A methionine sits in the middle of this binding site, partway along a helix, with a serine, an asparagine and a lysine close by. It belongs to an HD/PDEase domain-containing protein from Bacteroidota, the target of a 63-residue minibinder.

Target sequence: MSIVSKAIVFAAHHHQHQLRKGTRIPYMSHLMNVCKTLAEQDCDDELLAAGLLHDVVEDTPVTIQQVEEEFGPYVALLVRGATELDKLEKKAIEKESSWQDRKTETIHFLEHDATIEQLIVSAADKLDNLRSIYMDKKRTGKVVWERFSANKKQQDWYFGELSRIFIKRGKDHEVLAHLGKELSKLHNKVF

Starting binder: SEIEEIRRRLRELAKDYPVLARIMFKFLEEKESGGISDDDFDLAVRLFDAIMEDQEERRRAAR

Modelled complex:
């Protein structure tokens, strides 16, 4: 079984009861869209697998060790990087830090510390997230913003910084530059 | 058969989403080779139907 098909089975099994927030759409749909976006950029199979698995450690009882055993050390490295990013983005409730402080920390990591491959997976993930917001905004108008803990201005700022970072860090990497520009175009349509 | 119906749907998907269809065709081939359990395959079929519905919604929203 190919590494991508293994990742589909693994993600489907562990995310099978997870829905996209506020919908009845299986979370697996998001993961398949991330995989598709990376495949359209001719990313290798390990990066496709990492895209499918990027939330499995954060959202399920699966450990990084299990990912390494099933998919090898490189996929595990990529998933660990995505998990670290997710934790930076989510820690407000546990640590009582402000939303702005956590996002500033996330921005610093992405700008200075993340590998190009971690950025590519993150860009594909954020692009699908913003595409979902765009569709919901067309359906419900300004009500879409009531579903988020952060207000519209905070989301506008954050996606703006993400697109800037992906474009800047992608200066010498065509895939990352492309995803960053797509995110920037979508950012302008949504906000 | 169920597999033949899935192949038909994947051919329709390929008209607008060829990369996604290619990924799903590969998955189906590996099921036929016995590499995927019946329970995992049934789960994937349910998820495939949901993915198709989400892709159709995205197409309508883009218009």
């Amino acid at each position: 079984m190919s590494i991508v098909s293994k990742a589909i089975v693994f993600a489907a099994h562990h995310h099978q009861h997870q829905l996209r927030k506020g919908t009845r759409i299986p979370y697996m749909s998001h993961l398949m869209n991330v995989c598709k976006t990376l495949a359209e950029q001719d990313c290798d199979d390990e990066l496709l697998a990492a895209g499918l698995l990027h939330d499995v450690v954060e959202d399920t009882p699966v450990t990084i060790q299990q990912v390494e055993e099933e998919f090898g050390p490189y996929v595990a490295l990529l998933v660990r990087g995505a998990t670290e990013l997710d934790k930076l983005e989510k820690k407000a409730i546990e640590k009582e830090s402000s939303w702005q402080d956590r996002k500033t920390e996330t921005i610093h990591f992405l700008e200075h510390d993340a590998t190009i491959e971690q950025l590519i997976v993150s860009a594909a993930d954020k692009l699908d997230n913003l595409r979902s917001i765009y569709m919901d905004k067309k359906r419900t108008g300004k009500v879409v913003w009531e579903r988020f803990s952060a207000n519209k201005k905070q989301q506008d700022w954050y996606f703006g910084e993400l697109s800037r970072i992906f474009i800047k860090r992608g200066k010498d990497h065509e895939v990352l530059a492309h995803l960053g520009k797509e995110l920037s175009k979508l950012h302008n349509k949504v906000f | 058969s169920e597999i033949e119906e899935i192949r038909r749907r994947l051919r329709e998907l390929a008209k607008d989403y060829p990369v996604l269809a290619r990924i799903m065709f590969k998955f189906l081939e590996e099921k036929e080779s016995g590499g995927i359990s019946d329970d995992d395959f049934d789960l994937a079929v349910r998820l495939f139907d949901a993915i198709m519905e989400d892709q159709e919604e995205r197409r309508r929203a883009a218009r």

The binder lays its second and third helices across the surface around that methionine, M32. All structures and binding outcomes here are computed judgments of the interface, and none has been checked by experiment. Each round alters the current lead, which at first is the starting binder.

## Round 1: L43W+D54Y

L43W+D54Y is predicted to impair binding severely. On the binder's third helix, L43 rests against target A12 and Q16, while D54 touches target I25 and hydrogen-bonds to S29. With two large rings in their place, the binder cannot be positioned reliably. Crowding is plausible, but neither swap can be singled out.

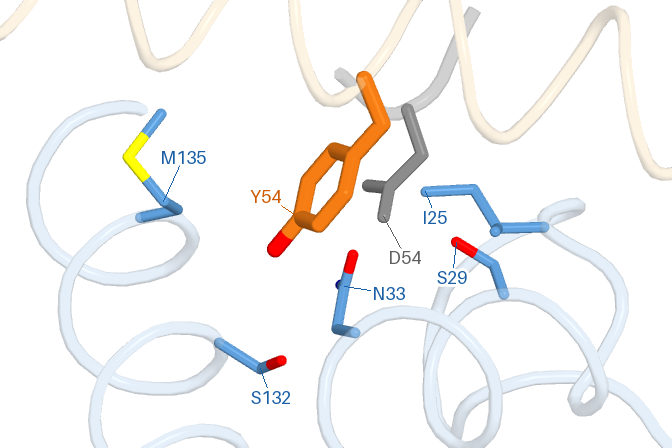
D54Y near target I25, S29 and N33, with the old side chain in gray, the new one in orange and target residues in blue. The close-ups each come from a single predicted structure, whose polar contacts are dashed; a bond that most other predictions lack is treated as absent in the text.

## Round 2: M24H

With M24H, computed binding goes down. This second-helix position touches target M32 before and after, so the contacts explain little. Polar histidine may simply be a poorer partner for a greasy methionine.

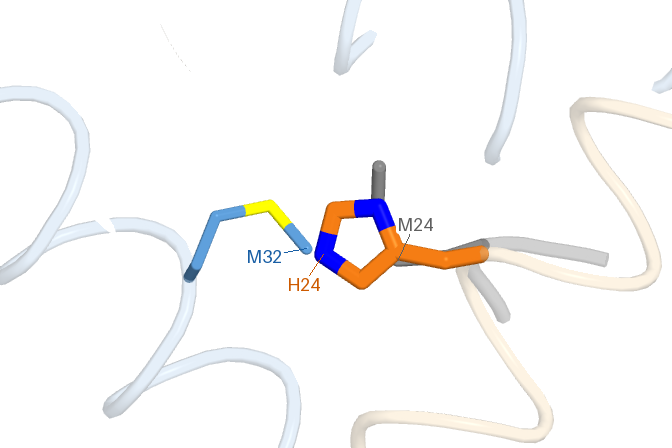
M24H beside target M32.

## Round 3: D40V+A50Y

Predicted binding is greatly reduced by D40V+A50Y. These third-helix residues originally meet target V9 and P26, respectively, and the variant has no dependable docking arrangement. Tyrosine may not fit where alanine does, though losing the aspartate could matter as much.

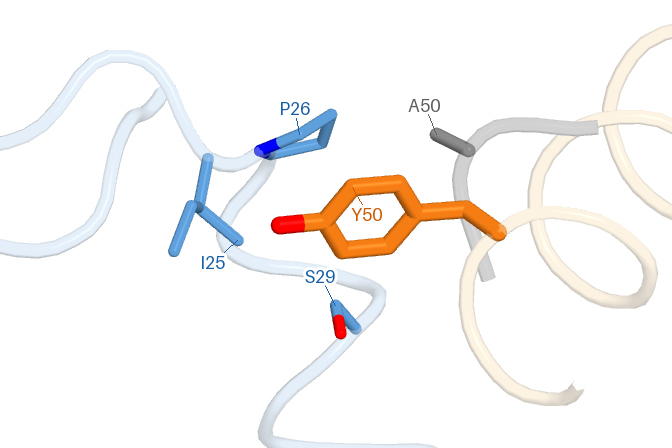
A50Y with target I25, P26 and S29.

## Round 4: K26Y+E30T

K26Y+E30T sends computed binding sharply down. On the second helix, K26 only grazes target S5, but E30 lies against target M1 and hydrogen-bonds to S2 and S5. The variant's placement is uncertain, perhaps because threonine is too short to reach those serines.

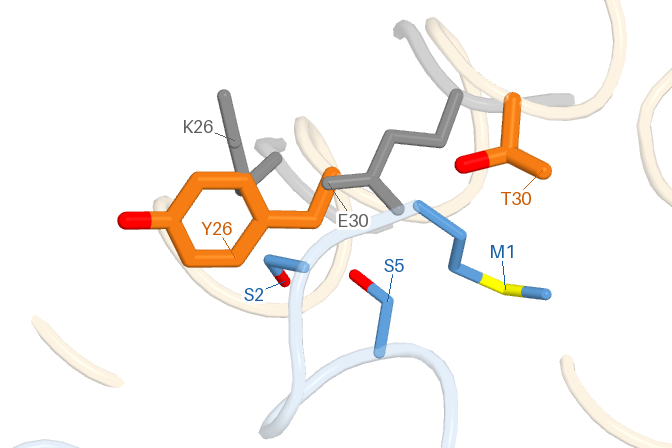
K26Y and E30T near target M1, S2 and S5.

## Round 5: M24Y+L47I

M24Y+L47I is predicted to impair binding badly. Tyrosine keeps the contact with target M32. On the third helix, isoleucine still meets target A12 and M28 but loses P26, and binder V19 parts from target A39. Isoleucine's earlier branching may fill the space less well, although the tyrosine could also be responsible.

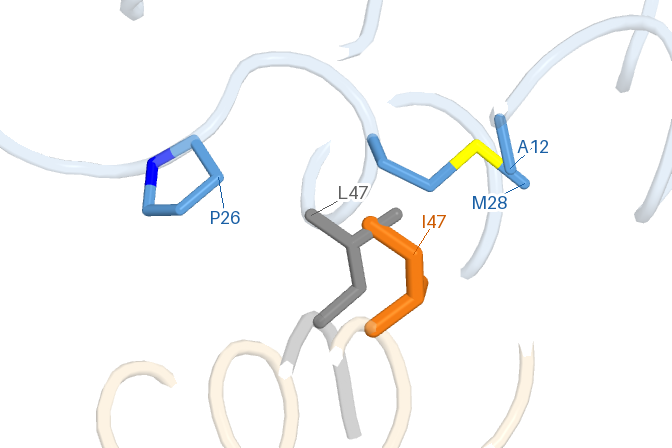
L47I among target A12, P26 and M28.

## Round 6: E30Q

With E30Q alone, predicted binding is reduced drastically. Glutamate's hydrogen bonds to target S2 and S5 give way to a complex with no trustworthy geometry. Glutamine has about the same reach, which suggests that the charged carboxylate, a strong hydrogen-bond acceptor, is what suits this spot.

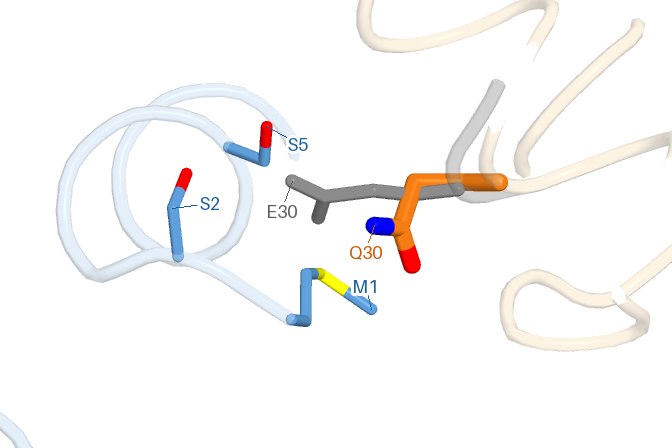
E30Q beside target M1, S2 and S5.

## Round 7: L20E

L20E leaves predicted binding essentially unchanged. The second-helix leucine touches target M32 and K36, whereas glutamate gives up M32 and forms a salt bridge with K36. Binder Q55 also gains a hydrogen bond to that lysine, but E30 loses its bond to the target S2 backbone. Gains and losses appear to cancel, and the starting binder remains the current lead.

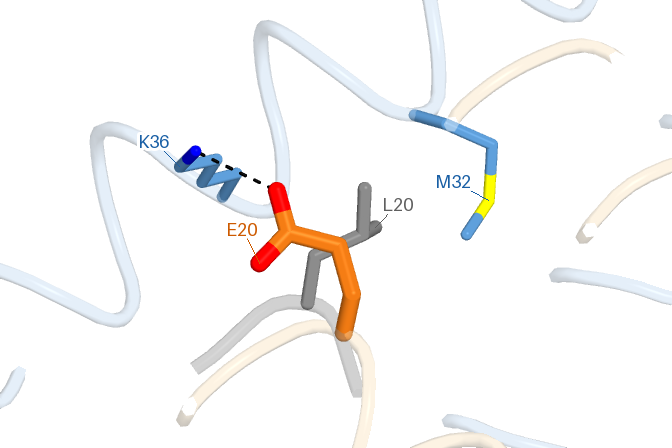
L20E with target M32 and K36.

## Round 8: D40T

Computed binding drops steeply with D40T. Aspartate sits against target V9, and with threonine the binder finds no convincing placement. That modest contact does not explain so large an effect.

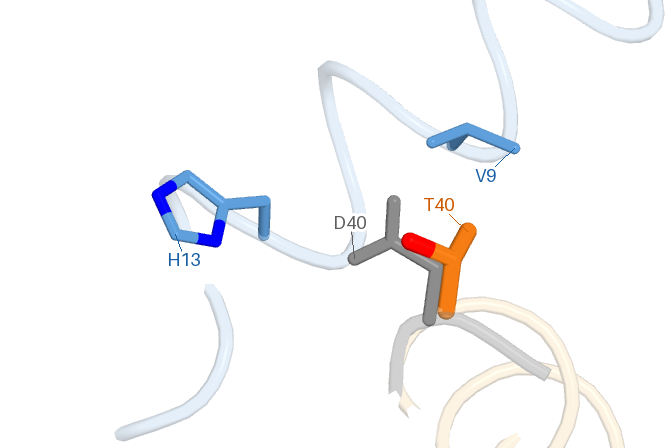
D40T, overlaid on the earlier design's pose, near target V9 and H13.

## Round 9: L47F

L47F is predicted to improve binding. Phenylalanine keeps leucine's contacts with target A12, P26 and M28 and also reaches Q16. The broader ring probably fills this mostly nonpolar patch better, even though binder L20 and M24 lose touch with target M32, and D54 with target I25. This variant becomes the current lead.

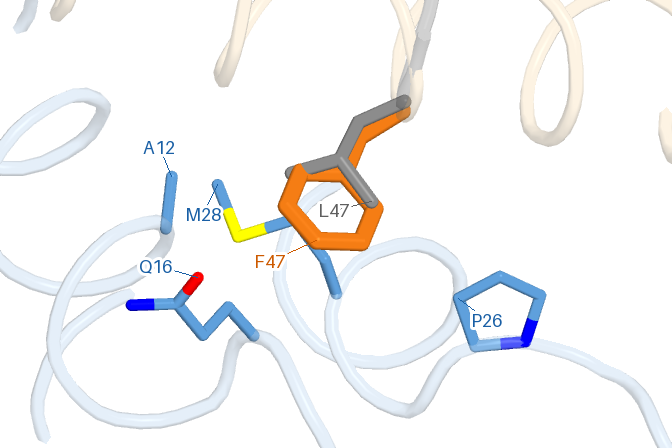
L47F among target A12, Q16, P26 and M28.

## Round 10: Y17V+E30Q

Predicted binding is reduced with Y17V+E30Q. In a binder loop, Y17 only brushes target K36 and E40, while valine settles against K36. Q30, however, holds none of glutamate's contacts with target M1, S2 and S5. Given round 6, that loss is the likelier cause.

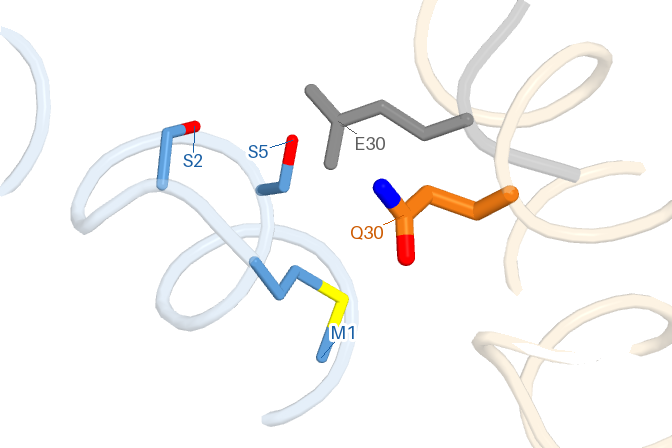
E30Q near target M1, S2 and S5.

## Round 11: L20Y+I51T

With L20Y+I51T, computed binding goes up substantially. Tyrosine retains the contact with target K36 and also lies against N33, hydrogen-bonding to it. On the third helix, threonine keeps isoleucine's contacts with target S29 and M32 and adds side-chain and backbone hydrogen bonds to S29. Elsewhere, binder R22 now bonds to the target A39 backbone, and I23 meets target C35.

Both swaps bring a hydroxyl to the polar neighbors of target M32, which may explain the gain, but their shares cannot be separated. Both join L47F in the current lead.

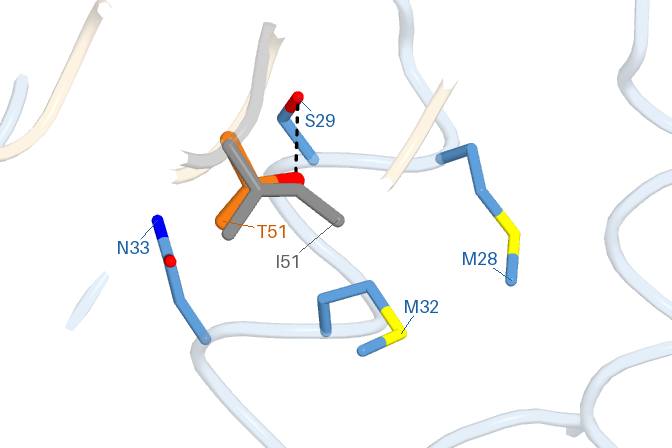
I51T with target M28, S29, M32 and N33.

## Round 12: V19T+A61L

Predicted binding stays about level after V19T+A61L. On the second helix, threonine touches target K36, A39 and E40, just as the similarly shaped valine does. Near the binder's end, leucine rests on target M135, K138 and R139, where alanine made only glancing contact. The added contact brings no clear net benefit, and neither swap is kept.

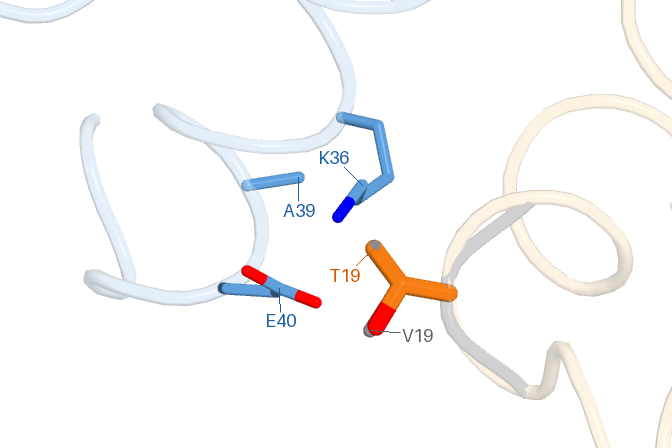
V19T beside target K36, A39 and E40.

## Round 13: R22V+I23V

R22V+I23V is predicted to impair binding heavily. V22 cannot make arginine's hydrogen bond to the target A39 backbone, and V23 leaves target C35 and K36, merely skimming I8 and M32. Binder T51 also loses its bonds to target S29, so shortening these second-helix side chains seems to disturb the third helix too.

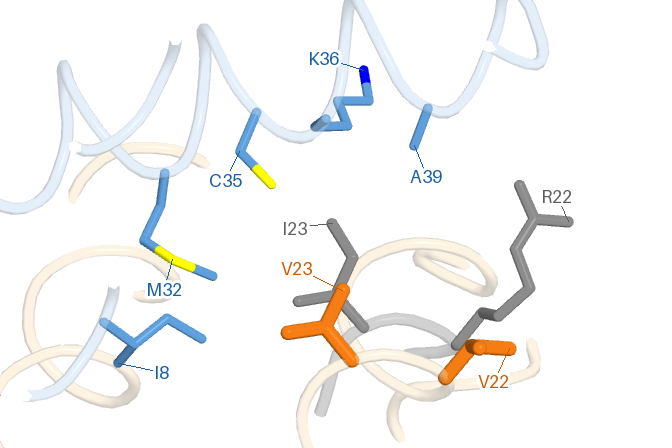
R22V and I23V with target I8, M32, C35, K36 and A39.

## Round 14: Y20Q+D54A

Y20Q+D54A takes computed binding far down. Glutamine still hydrogen-bonds to target N33 and touches K36, but leans on M32 in place of N33. Alanine hardly reaches target I25, and binder R22 loses its bond to target A39. A hydrogen bond from position 20 may be insufficient without the ring, though D54A clouds that reading.

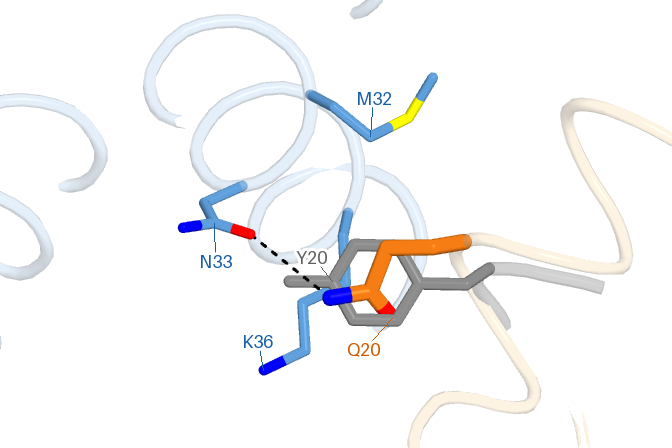
Y20Q near target M32, N33 and K36.

## Round 15: Y20H+E30K

Predicted binding is much reduced by Y20H+E30K. Histidine touches target M32 and K36 but lets go of N33. Lysine stays against target M1, yet reverses the charge and cannot accept a hydrogen bond from the S2 backbone. Either loss could contribute, and the current lead stands.

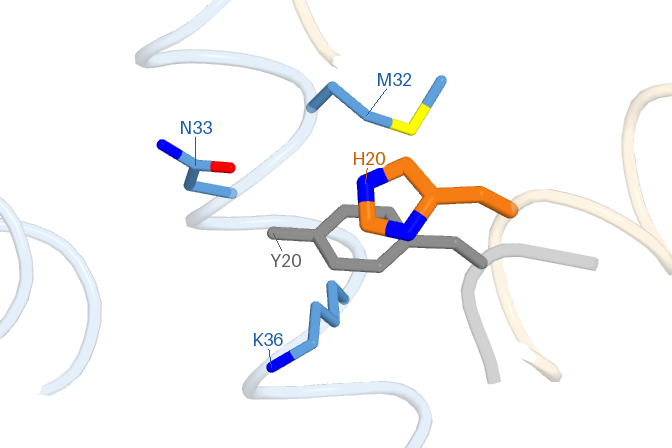
Y20H near target M32, N33 and K36.

## What the predictions favor

The best design is the round 11 variant, L20Y+L47F+I51T, with a confidently modelled interface and predicted binding far better than at the start.

Final binder: SEIEEIRRRLRELAKDYPVYARIMFKFLEEKESGGISDDDFDLAVRFFDATMEDQEERRRAAR

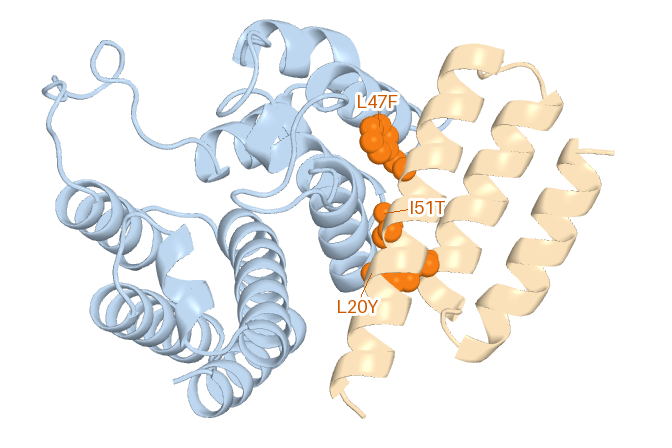
The whole final complex, with the target in pale blue, the binder in pale orange and side chains that differ from the start as orange spheres.

The predictions favor a binder that covers the target's nonpolar patches and offers hydrogen bonds to the polar groups beside them. The clearest gain comes from phenylalanine at binder position 47, against target A12, Q16, P26 and M28. Tyrosine at 20 and threonine at 51 are favored as a pair, bonding to target N33 and S29. Binder R22 and I23, also tested only together, appear to supply the reach needed for target A39 and C35.

Glutamate is preferred at binder position 30, facing the start of the target chain, as is aspartate at 40, and methionine does better than histidine at 24. Binder F27, on target I8 and V9, and R58, in a salt bridge with target D128, belong to both the starting and final interfaces, but neither is tested by a swap.

The predictions argue against removing the acids at binder positions 30 and 40, or shortening 22 and 23 together. More tentatively, since the evidence comes from paired swaps, they disfavor isoleucine at 47 and bulky rings at 24, 43, 50 and 54.